The target is the ribosomal subunit interface protein from Chlorobiales.

Target sequence: MPEPFFQGISIFSREAGMTNSVTSDAVTVKVTLRHSNNHGSIEDYARNAVSGLSKFYAGALNCHVILDHQKNDHDQNKLAEITVHVPQHDFVARESAPTYEQAIENCIDVLERQLKKLKEKQRNI

Starting binder sequence: DIRRIILLILYYYSYYRYEYYRRLYYYYRKKGDTEAAEIAFRFKRFFRGLYFRYYDELEELANQ

Computed backbone of the complex, before any changes:
Amino acid sequence: MPEPFFQGISIFSREAGMTNSVTSDAVTVKVTLRHSNNHGSIEDYARNAVSGLSKFYAGALNCHVILDHQKNDHDQNKLAEITVHVPQHDFVARESAPTYEQAIENCIDVLERQLKKLKEKQRNI
Amino acid sequence: DIRRIILLILYYYSYYRYEYYRRLYYYYRKKGDTEAAEIAFRFKRFFRGLYFRYYDELEELANQ
Repeated sequence: MPEPFFQGISIFSREAGMTNSVTSDAVTVKVTLRHSNNHGSIEDYARNAVSGLSKFYAGALNCHVILDHQKNDHDQNKLAEITVHVPQHDFVARESAPTYEQAIENCIDVLERQLKKLKEKQRNI
Repeated sequence: DIRRIILLILYYYSYYRYEYYRRLYYYYRKKGDTEAAEIAFRFKRFFRGLYFRYYDELEELANQ
């Protein structure tokens, strides 16, 4: 199966990130890599993936992506923690996976559900 | 509008399929069946991509 969603997000999020830092932004993303060997492309991937969360929240998002790995030989040794800050709420997802891309995607799944629930609750108020 | 109805059907179907494979992915991951989990993850990713595309198309249609 192709991955057109993630490739499209990658392109748009990279340009949107630069624009957002200069103008009124929907999403601000900080990426931190711990115990890192280096990784410009995974940082871009994370920024692009997280920027897609703006579809589910009609306000400013401040996101912090922390990537790490365990030195053991488990196949789920890539760790991602993504924190999303919105007014009056913080949402955190932590996932492990065989690759950083998968760990990030699993975190996005969790955060998407949380943002949709918040959006529905705000409509009822 | 028939176009909006078709998009809603596709959106709901792709979201349902996405959720199905998301649950299946964690089921196989918990069982330690890494090969089945990887297959389920690929289908989850595919249907999430479709679900997001239909979401965008519905929003574009609503803005016309």

All structures and binding effects here are computed rather than measured, and may be mistaken.

## Step 1: position 22

For arginine 22 to lysine, predicted binding is about flat. Binder Arg22 on helix 1 lies near the like-charged target Arg113, while lysine only grazes target Asp109 and Glu112. The binder shifts and loses two salt bridges elsewhere, perhaps cancelling any relief. The starting design remains the current lead.

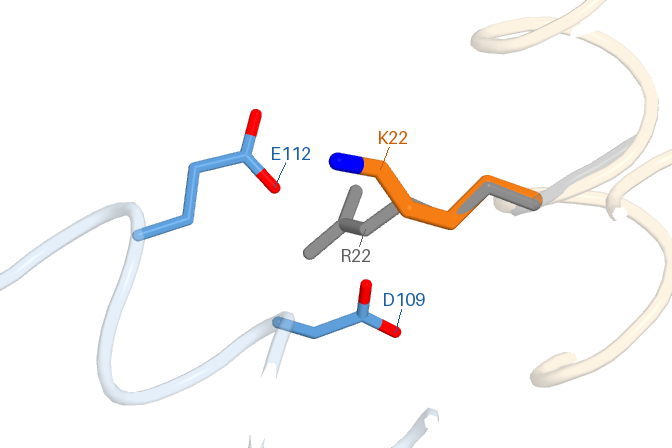
Arginine 22 (gray) to lysine (orange), with target Asp109 and Glu112 in blue. These views use one predicted model apiece and draw its polar contacts as dashes; the discussion ignores those that don't recur across predictions.

## Step 2: position 37

The alanine 37 to glutamine variant is expected to bind far more tightly than the current lead. Alanine on helix 2 makes no lasting contact, whereas glutamine hydrogen-bonds to target Gln76 and rests against Pro98. Its reach and polar tip probably supply a new anchor. The replacement is carried forward.

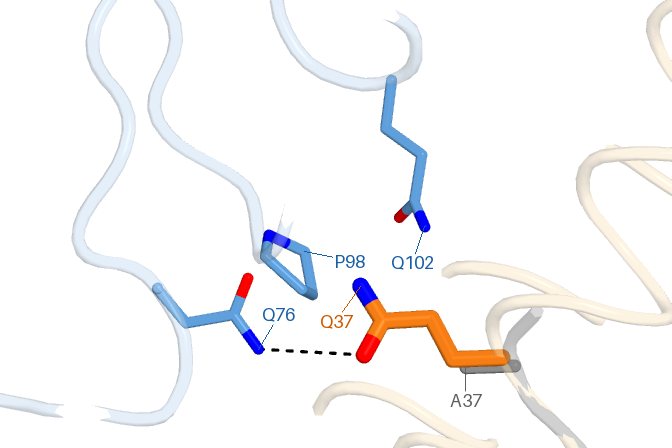
Alanine 37 to glutamine, with target Gln76, Pro98 and Gln102.

## Step 3: position 29

If tested, arginine 29 to leucine is predicted to finish far behind the current lead. Binder Arg29 on helix 1 hydrogen-bonds to both the backbone and side chain of target Ser96. Leucine touches target Gln76 and Pro98 but cannot make those bonds, and binder Gln37 is displaced from its partners. Both losses probably matter, and arginine stays.

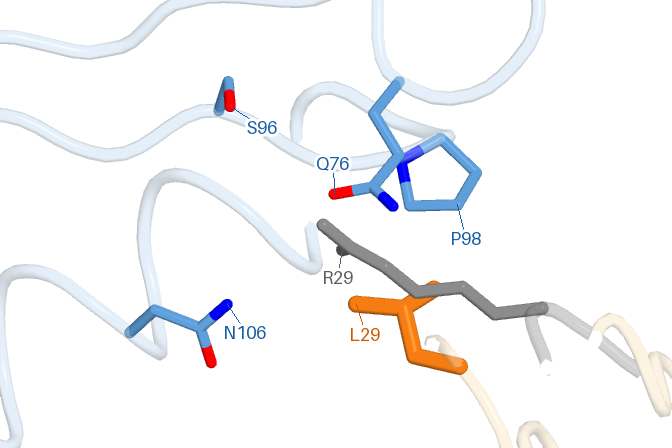
Arginine 29 to leucine, with target Gln76, Ser96, Pro98 and Asn106.

## Step 4: position 48

Arginine 48 to tryptophan is a large predicted loss for binding. Binder Arg48 on helix 2 forms salt bridges with target Glu105 and Asp109. Tryptophan packs against and hydrogen-bonds to target Asp109 and Glu112, but a neutral ring seems a poor substitute for positive charge on this acidic patch. It is set aside.

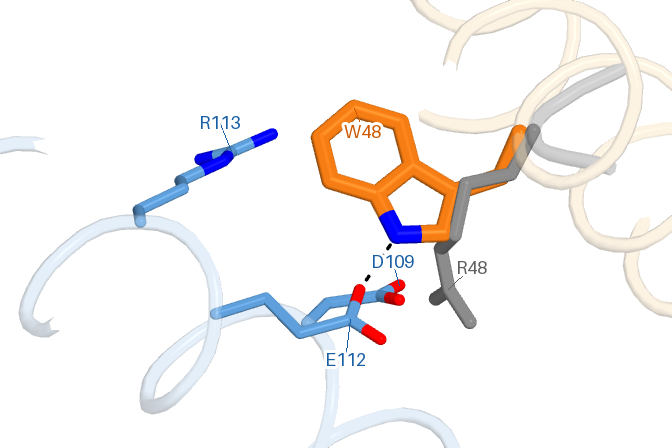
Arginine 48 to tryptophan, with target Asp109, Glu112 and Arg113.

## Step 5: position 18

With tyrosine 18 to leucine, modelled binding weakens relative to the current lead. Binder Tyr18 on helix 1 lies against target Asp109 and hydrogen-bonds to it. Leucine, shorter and without a hydroxyl, loses touch. Binder Arg22 picks up a salt bridge to that aspartate, apparently too little compensation. Tyrosine stays.

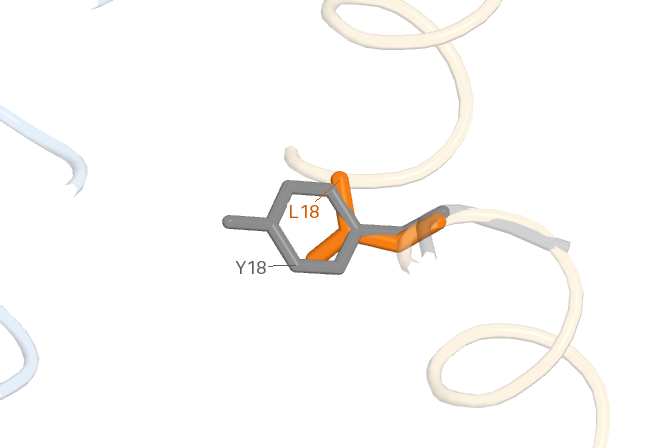
Tyrosine 18 to leucine, with no target residue near enough to draw.

## Step 6: position 45

The prediction for arginine 45 to threonine is that binding goes down. Binder Arg45 on helix 2 hydrogen-bonds to target Tyr45 and packs against Glu105. Threonine loses the bond and scarcely reaches the glutamate, suggesting it is too small. Binder Glu38 also loses its hydrogen bond to target Gln102. The lead is unchanged.

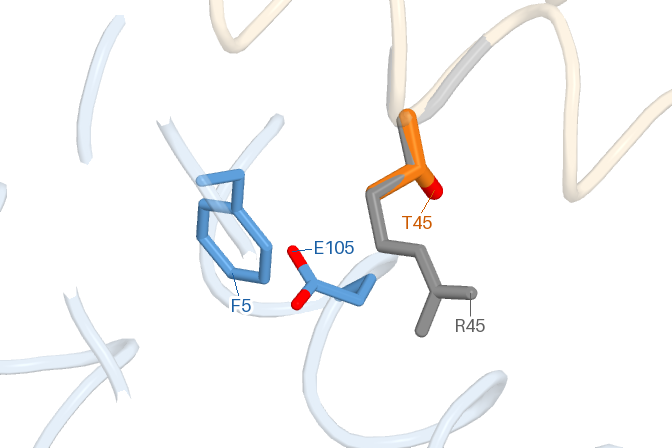
Arginine 45 to threonine, with target Phe5 and Glu105.

## Step 7: positions 41 and 52

The variant combining phenylalanine 41 to tyrosine and phenylalanine 52 to glutamine is expected to bind far less tightly than the current lead. On helix 2, Tyr41 keeps contact with target Gln102 and Glu105 but loses Glu101. Binder Gln52 trades packing across target Gly52, Lys55, Phe56 and Glu112 for a hydrogen bond to Glu112. Lost aromatic packing is a plausible cause, though neither replacement is isolated. Neither is kept.

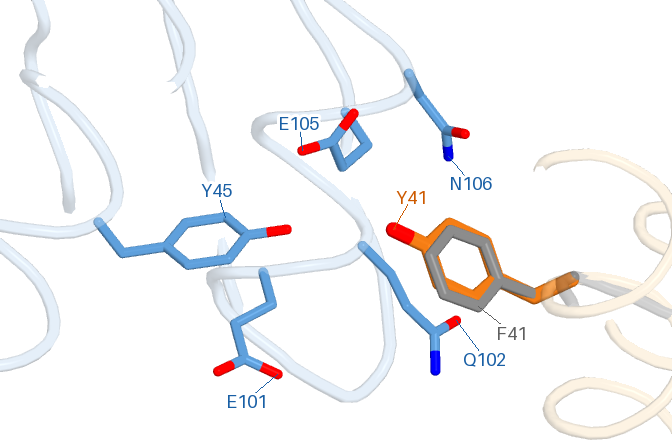
Phenylalanine 41 to tyrosine, with target Tyr45, Glu101, Gln102, Glu105 and Asn106.

## Step 8: position 51

In a test, tyrosine 51 to asparagine is expected to trail the current lead. Binder Tyr51 on helix 2 both packs against and hydrogen-bonds to target Glu112. Asparagine can form hydrogen bonds too, but appears too short and makes no stable contact. Tyrosine is retained.

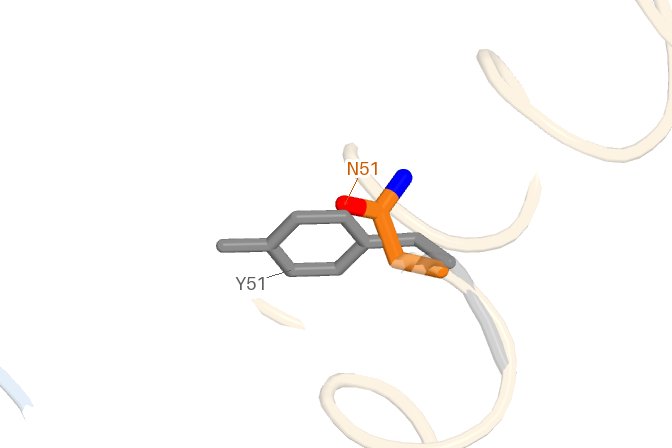
Tyrosine 51 to asparagine, with no target residue close enough to show.

## Step 9: positions 23 and 34

Arginine 23 to tyrosine with threonine 34 to asparagine is a predicted loss for binding. Position 23 on helix 1 has no steady partner either way. On helix 2, Asn34 replaces packing against target Asp75 with a hydrogen bond, while binder Gln37 loses its bond to target Gln76. These contacts do not single out a cause, and the pair is dropped.

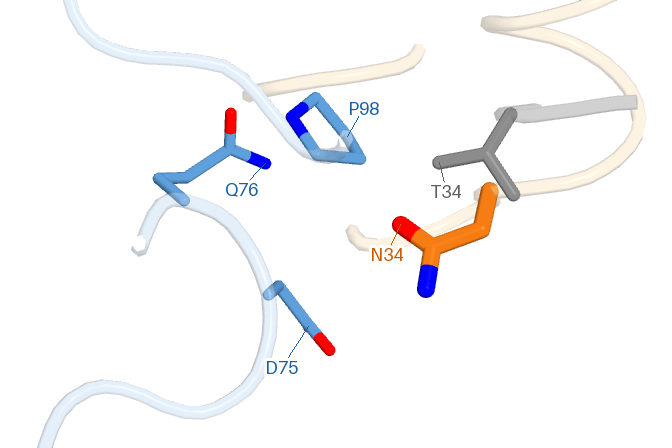
Threonine 34 to asparagine, with target Asp75, Gln76 and Pro98.

## Step 10: position 45

With arginine 45 to isoleucine, computed binding improves on the current lead. Isoleucine gives up the hydrogen bond to target Tyr45 but still packs against target Glu105, which threonine hardly reaches. Together, the variants suggest that nonpolar bulk matters more here than charge or hydrogen bonding. Ile45 is carried forward alongside Gln37.

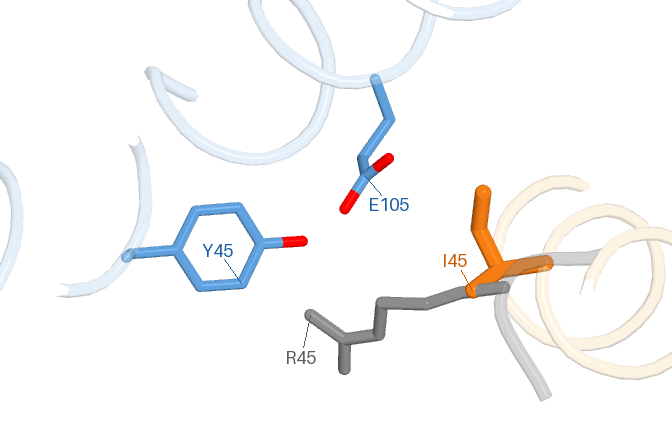
Arginine 45 to isoleucine, with target Tyr45 and Glu105.

## Step 11: positions 22 and 52

For arginine 22 to lysine with phenylalanine 52 to glutamate, predicted binding is down. Binder Lys22 leaves target Arg113 and only brushes Asp109. Binder Phe52 covers target Lys55, Phe56, Ile108 and Glu112, of which glutamate retains only Lys55. Since Lys22 alone is about neutral in the starting design, the missing ring is the likelier cause. Neither replacement is kept.

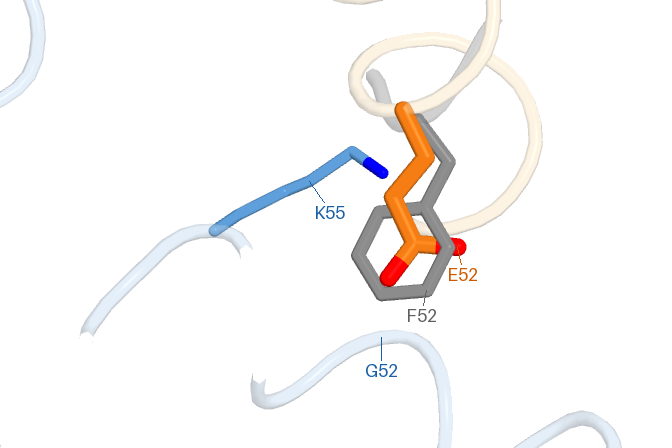
Phenylalanine 52 to glutamate, with target Gly52 and Lys55.

## Step 12: position 55

The tyrosine 55 to aspartate variant is expected to bind about as well as the current lead. Binder Tyr55 on helix 2 rests against target Phe56 and Lys116, whereas aspartate forms a salt bridge with that lysine. Charge pairing seems to offset the lost packing. The lead keeps tyrosine.

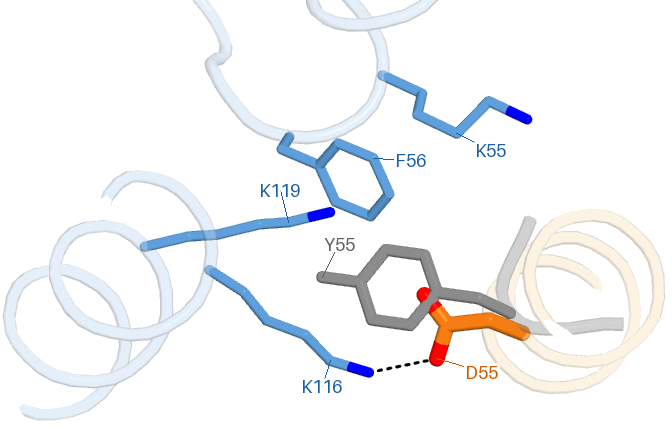
Tyrosine 55 to aspartate, with target Lys55, Phe56, Lys116 and Lys119.

## Step 13: positions 18 and 37

If tested together, tyrosine 18 to valine and glutamine 37 to methionine are predicted to fall far behind the current lead. Valine forfeits tyrosine's hydrogen bonds to target Asp109 and Arg113. Methionine still lies against target Pro98 but loses the bond to Gln76. Both remove polar contacts, so either or both could be responsible. The pair is set aside.

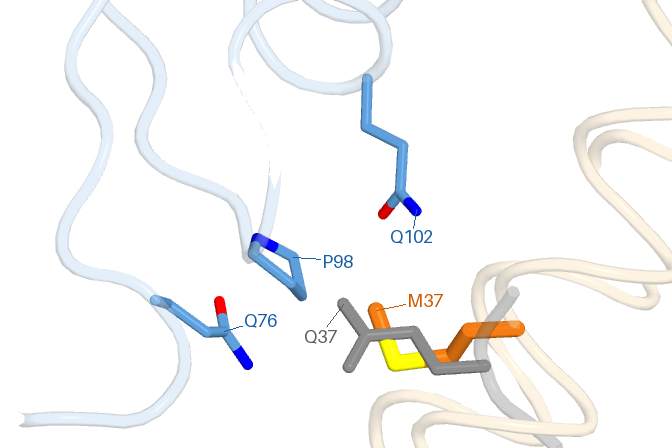
Glutamine 37 to methionine, with target Gln76, Pro98 and Gln102.

## Step 14: position 34

Threonine 34 to lysine is predicted to be roughly binding-neutral. Packing moves from target Asp75 to Pro98, and the lysine forms no salt bridge with the aspartate. Binder Gln37 again loses its bond to target Gln76, suggesting that this particular bond is dispensable. Threonine stays.

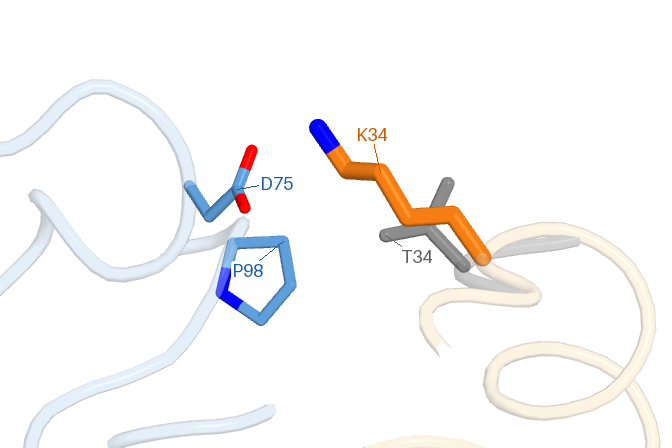
Threonine 34 to lysine, with target Asp75 and Pro98.

## Step 15: positions 48 and 53

With arginine 48 to lysine and arginine 53 to methionine, modelled binding improves relative to the current lead. Binder Lys48 keeps the positive charge and the salt bridge to target Glu105, exchanging Asp109 for Glu112. Position 53, also on helix 2, has no lasting contact before or after. As the binder shifts, its Tyr25 gains packing against target Gln102, its Tyr26 engages target Asn106, and its Tyr18 releases target Asp109. Neither replacement can be credited alone, and both are carried forward.

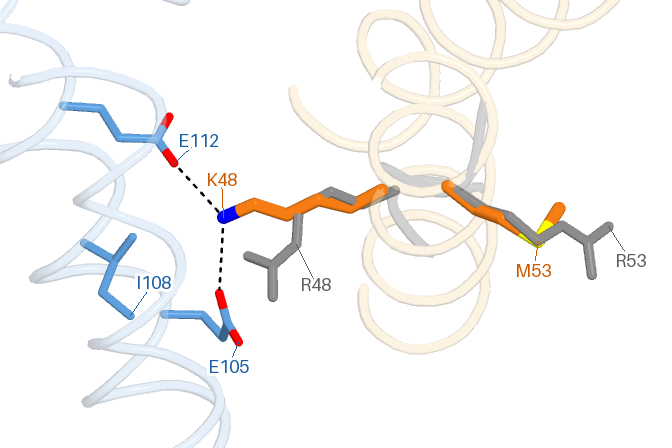
Arginine 48 to lysine and arginine 53 to methionine, with target Glu105, Ile108 and Glu112.

## Step 16: position 18

The prediction for tyrosine 18 to glutamate is that binding stays about flat. Binder Tyr18 now only skims target Asp109 and Glu112, so there is probably little to lose, unlike in earlier leads. Glutamate brings a like charge near target Asp109 without evident cost. The lead is unchanged.

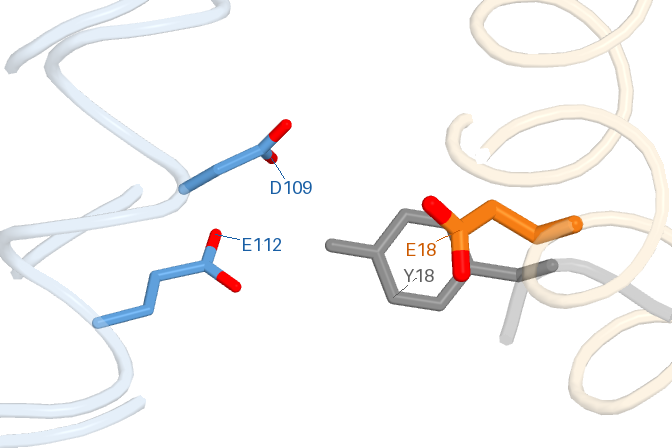
Tyrosine 18 to glutamate, with target Asp109 and Glu112.

## Step 17: positions 56 and 59

The variant with aspartate 56 to leucine and glutamate 59 to methionine is expected to bind less tightly than the current lead. Late in helix 2, leucine removes a salt bridge to target Lys55, and methionine loses a faint contact with target Val22. Binder Tyr26 also loses its hydrogen bonds to target Asn106 and Asp109. The lost polar contacts may explain the result, though the replacements are not separated. Both are dropped.

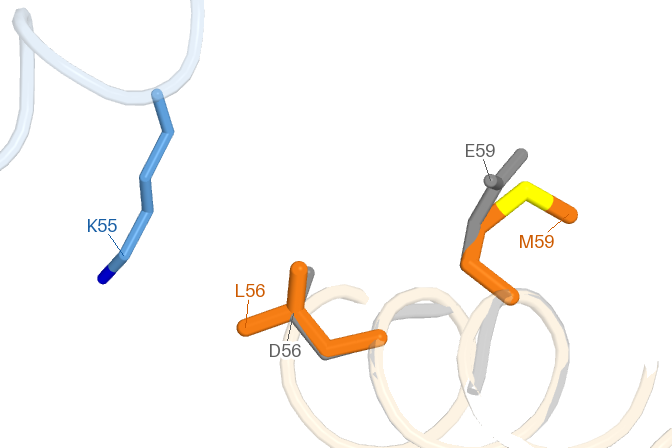
Aspartate 56 to leucine and glutamate 59 to methionine, with target Lys55.

## Step 18: positions 15 and 58

In a test, tyrosine 15 to phenylalanine with leucine 58 to serine is expected to trail the current lead. Binder Tyr15 on helix 1 only grazes target Glu15, as Leu58 on helix 2 does target Ile9, and both contacts vanish. Such marginal losses explain little, although the accompanying shift also breaks the salt bridge from binder Arg29 to target Glu95. Neither replacement is kept.

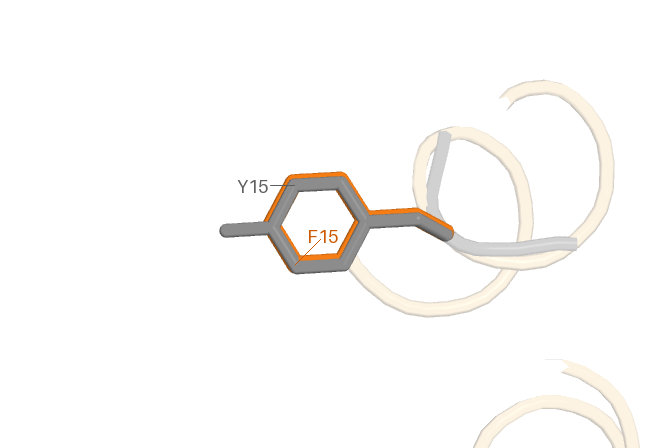
Tyrosine 15 to phenylalanine, with no target residue near enough to draw.

## The final design

The best design overall comes from step 15 and is predicted to bind far better than the start. It carries alanine 37 to glutamine, arginine 45 to isoleucine, arginine 48 to lysine and arginine 53 to methionine.

Final binder sequence: DIRRIILLILYYYSYYRYEYYRRLYYYYRKKGDTEAQEIAFRFKIFFKGLYFMYYDELEELANQ

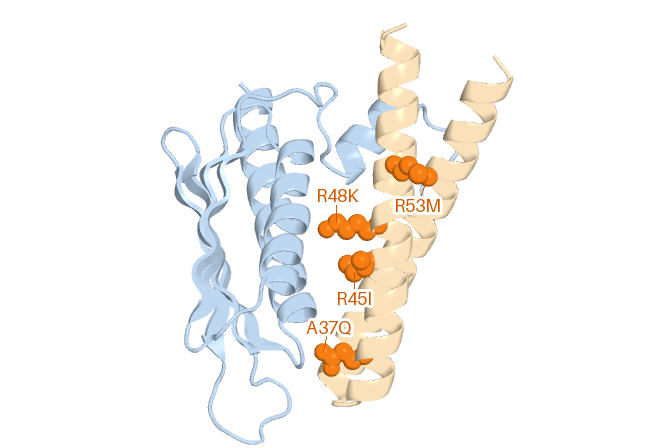
The final complex, with the target pale blue, the binder pale orange and side chains that differ from the start as orange spheres.

## What this target wants

The predictions favor polar side chains with reach at binder positions 29 and 37: arginine for target Glu95 and Ser96, and glutamine to lie against target Pro98 while hydrogen-bonding nearby. Along the target's acidic helix, from Glu105 to Glu112, they favor a positive charge at binder position 48 and the nonpolar bulk of isoleucine at 45. Binder Tyr51 is worth keeping, as are probably Phe52 and Asp56 beside target Lys55, though those two are judged only from paired replacements. Binder Tyr25, Tyr26, Phe41 and Lys44 also line the modelled interface, but none is varied alone.

Some latitude appears at binder positions 22, 34 and 55, and at 18 once its tyrosine has disengaged. The predictions discourage replacing engaged hydrogen-bonding residues at 18 or 29 with aliphatic ones, putting a bulky neutral ring at 48, or using small polar side chains at 45 and 51, and probably also losing the aromatic ring at 52.